Engineer: This site mixes charged side chains with tyrosines and leucines, so a binder has to satisfy charges while covering greasy surface. The target is a MerR family transcriptional regulator from Bacillales, possibly just one domain of it.

Target sequence: MKISELSDHTGVSTRSIRYYEKKRLIKPSRTDNGYRVYEEQDIERVKAIQLFLDIGLKTDEIQPVIACGAIEPMDGDWNCADTAITLYEEQLLKTRQQMEQLENAQRHLKELIEFWRTVKDRQKRSHEQ

Starting binder sequence: GEEEAKIREDIAYLQKQLRQTYELMMEVIREEPGTEEGKTFIAEYKQEMVETIQKIRNYEAKL

Analyst: Every structure and binding effect here comes from computation, not experiment.

Engineer: Binder E27, on helix 1, hydrogen-bonds to target Y19 and T59 and lies against K58. E44, on helix 2, touches target R15 and pairs with R18. Is E27Y/E44W expected to keep, gain or lose binding?

Analyst: Likely to lose it, with no reliable pose emerging. Removing acids beside basic residues may be costly, but these mutations can't be separated here.

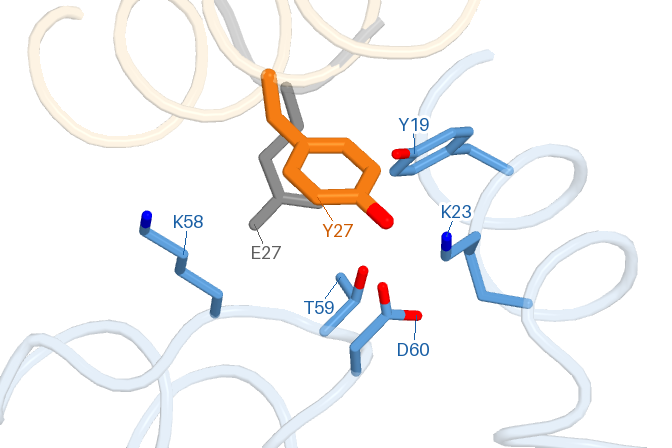
E27Y laid onto the earlier pose near target Y19, K58 and T59, with the old side chain gray, the new one orange and target residues blue. Only one of the repeated predictions is pictured each time, with dashes for its possible hydrogen bonds; a bond that most other predictions lack is treated as absent in the text.

Engineer: On helix 1, Q20 grazes target Q50, L53 and D54, while L24 rests on target Y19 and L53. What happens with Q20L/L24F?

Analyst: Predicted binding weakens, and the binder's placement is uncertain. Phenylalanine may crowd its spot, or leucine may suit the polar neighbors poorly.

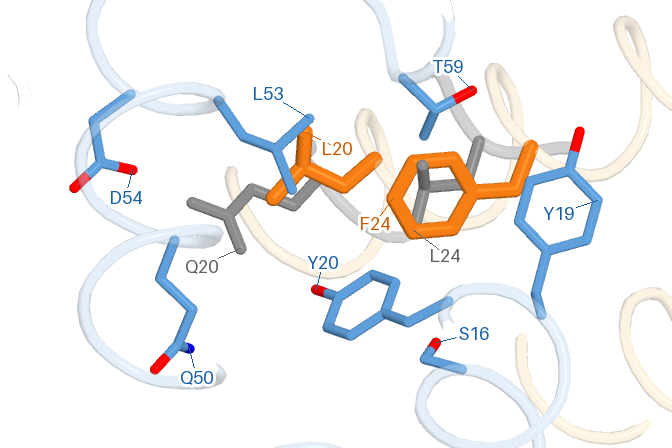
Q20L and L24F near target Y19, Q50, L53 and D54.

Engineer: Y13, also on helix 1, skims target G11, and Q20 has only those light contacts. Does Y13F/Q20H make a weaker binder?

Analyst: Stronger, in fact, by prediction, so this becomes the best design so far. F13 settles on target G11, and H20 hydrogen-bonds to target Q50 and D54 while packing against Q50 and L53. Binder Q17 gains a bond to target Q50, and binder Y45 trades its bond to target S16 for packing on R15. Histidine's polar ring plausibly suits this mixed patch, though both mutations may contribute.

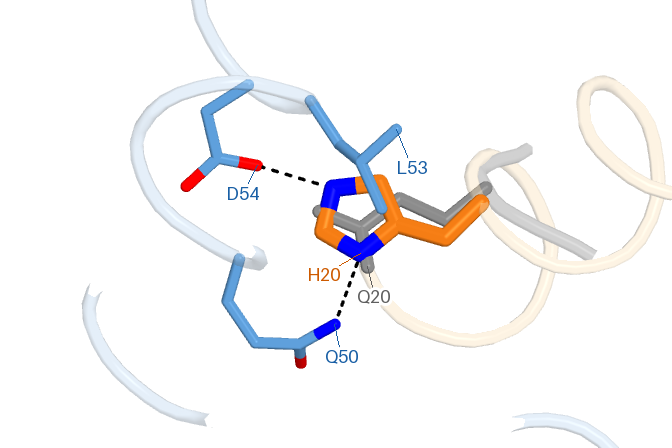
Q20H beside target Q50, L53 and D54.

Engineer: With Q17 bonded to target Q50 and Y45, on helix 2, against target R15, how does Q17Y/Y45A fare?

Analyst: Worse in the prediction. Y17 packs on target V12 and hydrogen-bonds to S13, but A45 hardly reaches target R15, and binder F41 leaves target K22. The new contacts apparently don't repay those lost.

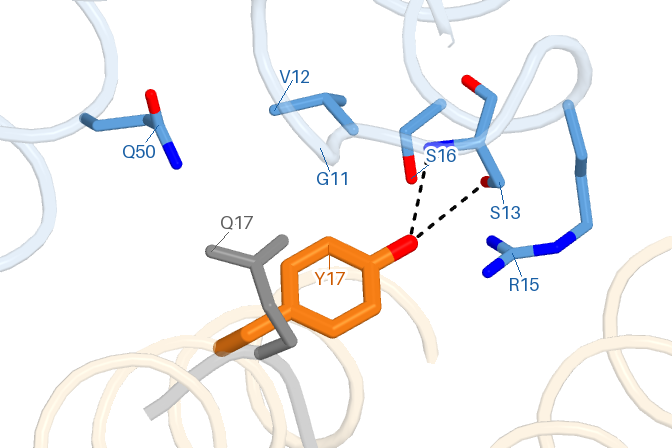
Q17Y near target V12, S13 and Q50.

Engineer: Loop residue E32 forms a salt bridge with target K22. Should E32H keep, gain or lose binding?

Analyst: It is expected to lose binding. H32 finds no lasting contact, probably because a mostly neutral ring can't replace the charge pairing.

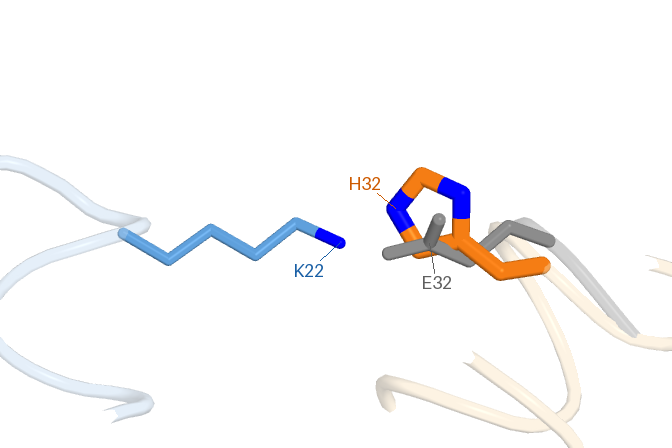
E32H beside target K22.

Engineer: What if we go with E32N/E48L? Besides E32's bridge, that changes a helix 2 glutamate that bonds to target S13 and pairs with R15.

Analyst: Modelled binding gets weaker. N32 only brushes target K22, L48 packs on target S13, and binder E37 stops packing on K22. Again, neutral replacements seem to serve this basic surface less well.

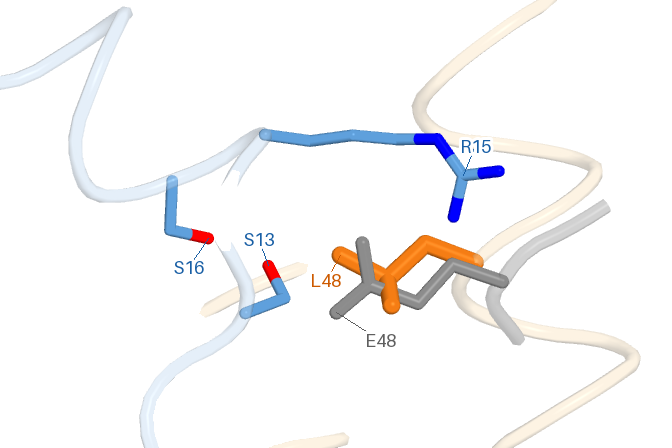
E48L near target S13, R15 and S16.

Engineer: Q17 and H20 both bond to target Q50, and H20 also touches L53 and D54. Does Q17D/H20D weaken the binder?

Analyst: Yes, predicted binding is far weaker, without a dependable pose. The short acids may miss target Q50 and repel D54.

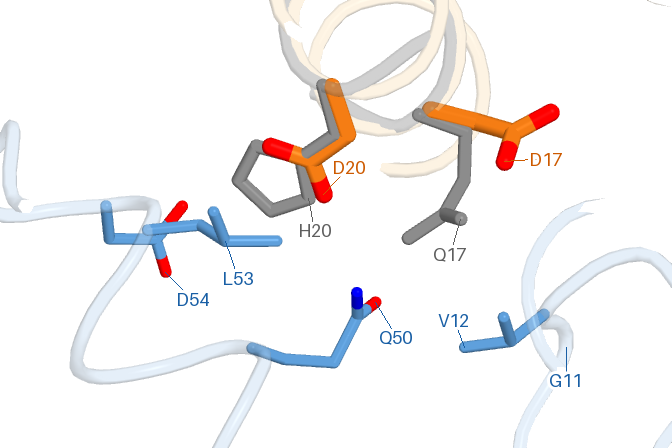
Q17D and H20D laid onto the earlier pose near target Q50, L53 and D54.

Engineer: E31, late in helix 1, pairs with target K23 but sits near the like-charged D60. F41, on helix 2, covers target Y19 and K22. How does E31N/F41D compare with the best design so far?

Analyst: It is predicted to fare much worse, and its position is unresolved. I suspect the charge replacing a hydrophobic ring, but E31N isn't tested alone.

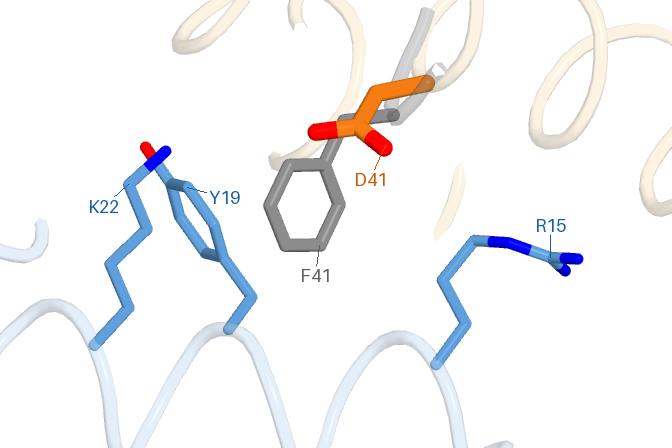
F41D near target R15, Y19 and K22.

Engineer: Take E27Y alone, at the glutamate touching target Y19, K58 and T59. Is binding expected to hold, rise or fall?

Analyst: Likely to fall sharply, with no trustworthy pose. This mutation is enough to do the damage, presumably because a bulky ring can't reproduce the carboxylate's bonds to target Y19 and to T59's side chain and backbone.

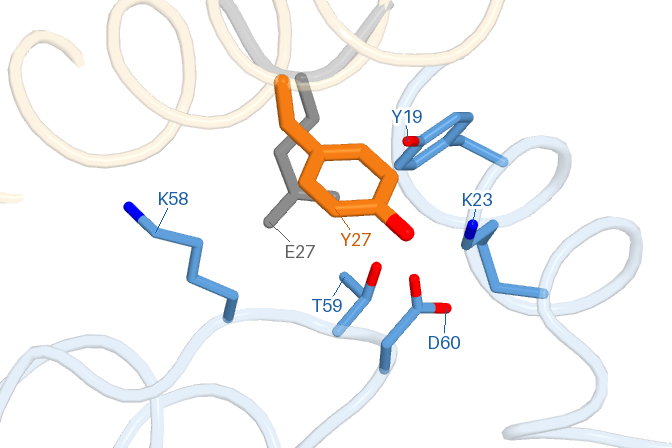
E27Y laid onto the earlier pose near target Y19, K58 and T59.

Engineer: K16, on helix 1, packs and pairs with target D54. What happens with K16E/E27D, which also shortens the acid at target Y19 and T59?

Analyst: Computed binding drops steeply, and no clear pose forms. E16 could repel target D54, and D27 could fall short of its partners.

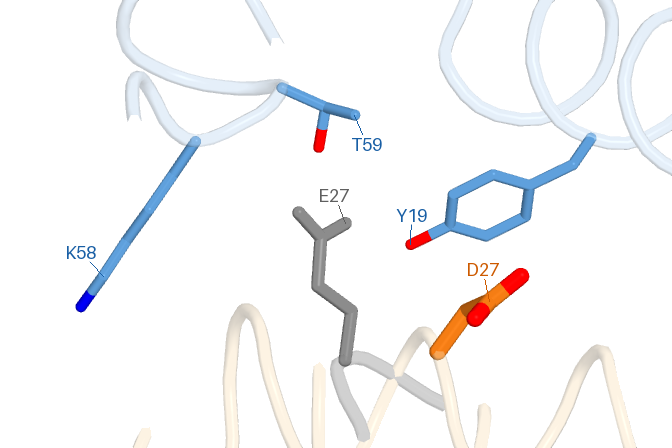
E27D near target Y19, K58 and T59.

Engineer: Is E27D/E31R a weaker binder? It changes that same acid and the one between target K23 and D60.

Analyst: Yes, far weaker by prediction, and again it can't be placed reliably. R31 might repel target K23. Both D27 designs lose heavily, suggesting length matters, though each carries another mutation.

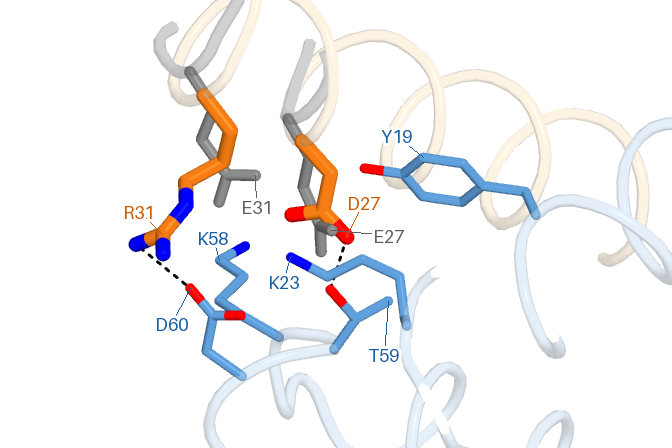
E27D and E31R near target Y19, K23, T59 and D60.

Engineer: How does K16R/E31D fare? The old residues pair with target D54 and K23, respectively.

Analyst: Better in the prediction, and both mutations carry forward. R16 keeps the bridge to target D54. D31 loses target K23 and remains near D60, while binder R30 moves from the like-charged target K58 to pair with D60. That rearrangement may help, but the contacts don't single out a cause.

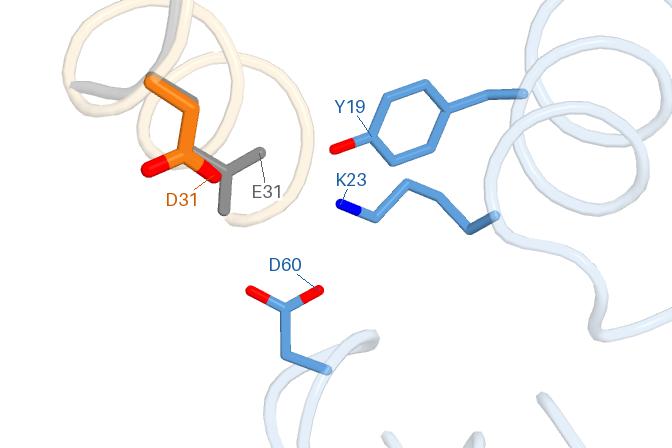
E31D near target Y19, K23 and D60.

Engineer: Y45 lies against target R15. Is Y45F expected to keep, gain or lose binding?

Analyst: Likely to gain a great deal, making it the best design so far. F45 packs on target R15 and Y19. Binder L24 gains packing on target S16 and L53, and binder F41 on target R18. Shedding a hydroxyl that had lost its target partner probably lets the helices seat more closely.

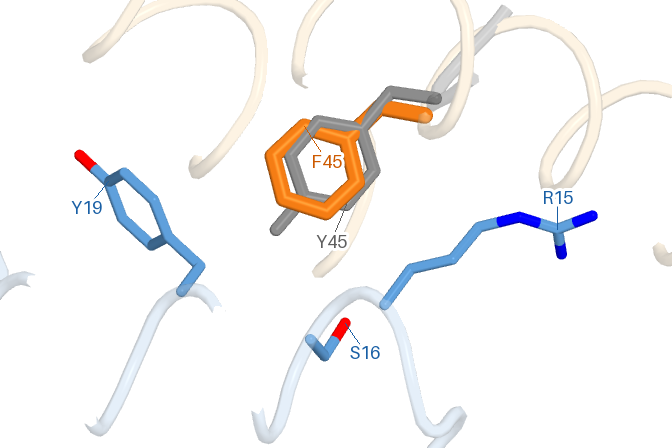
Y45F near target R15, S16 and Y19.

Engineer: R16 pairs with target D54, and F41 covers target R18, Y19 and K22. What happens with R16A/F41I?

Analyst: Predicted binding gets much weaker. A16 makes no stable contact, I41 keeps target Y19 and K22 but misses R18, and binder L24 slips off target L53. Lost charge and reduced coverage could both matter.

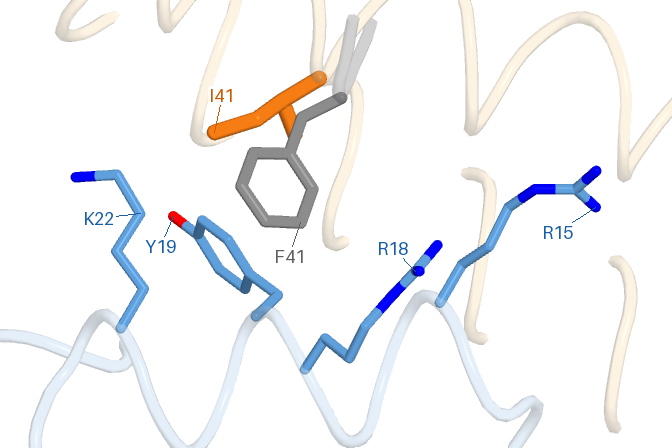
F41I near target R18, Y19 and K22.

Engineer: F13 rests on target G11, and R30, on helix 1, now only grazes target K58 and D60. Does F13Y/R30K weaken binding?

Analyst: Not weaker, just about equivalent in the prediction, so we keep F13 and R30. Y13 packs on target G11 and bonds to its backbone, while K30 holds no contact. Both positions seem tolerant of similar residues.

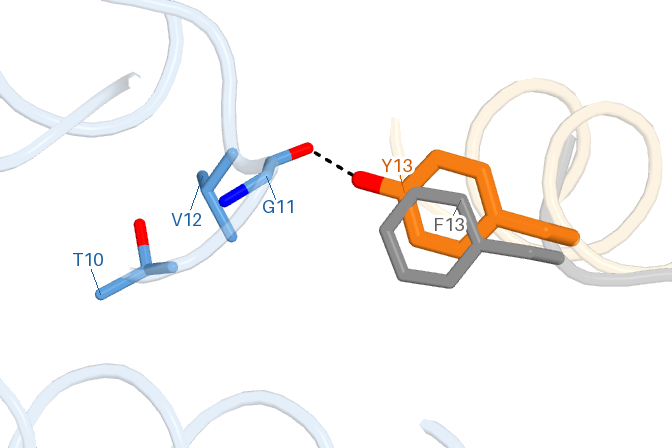
F13Y near target T10, G11 and V12.

Engineer: How does E27L fare, putting leucine where glutamate bonds to target Y19 and T59?

Analyst: Far worse, as modelled. The binder shifts, with L27 on target L53, Q17 on target S13 and L24 on target Y20. Binder R16 and R19 lose target D54, which binder E23 now approaches with like charge, and Q17 loses target Q50. E27's hydrogen bonds seem to hold the whole helix in register.

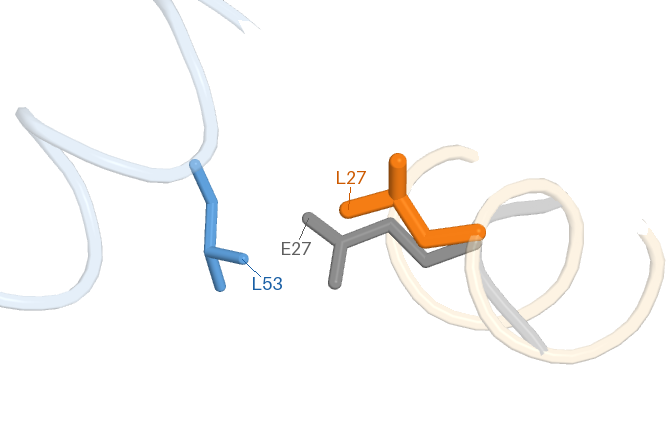
E27L beside target L53, with the old binder laid onto the new pose.

Engineer: Which design is best overall?

Analyst: The one carrying Y13F/K16R/Q20H/E31D/Y45F, predicted to bind far better than the start, with a confidently modelled interface.

Final sequence: GEEEAKIREDIAFLQRQLRHTYELMMEVIRDEPGTEEGKTFIAEFKQEMVETIQKIRNYEAKL

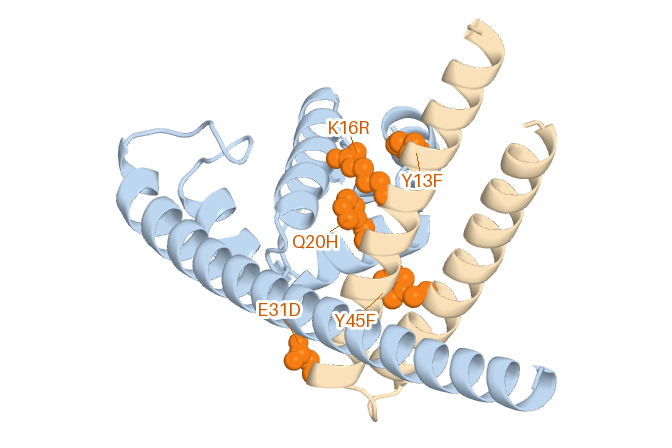
The final complex, with the target pale blue, the binder pale orange and side chains that differ from the start as orange spheres.

Engineer: So what does this target want from a binder?

Analyst: The predictions favor glutamate at binder position 27, bonding to target Y19 and T59. They favor hydrophobic cover around Y19 from binder L24, V28, F41 and F45, with phenylalanine clearly preferred to tyrosine at 45.

Around that center, the preferred design matches charges. Binder R16 and R19 meet target D54, and neutral, polar Q17 and H20 bond to target Q50. Binder E32 and E37 meet target K22, while E44, E48 and E51 line the target's S13, R15 and R18. Positions 13 and 30 look more forgiving.

The predictions argue against replacing E27 or neutralizing E32. Less firmly, since those mutations come in pairs, they discourage putting acids near target D54, shrinking the rings at binder 41 and 45, and trading helix 2's acids for hydrophobic side chains.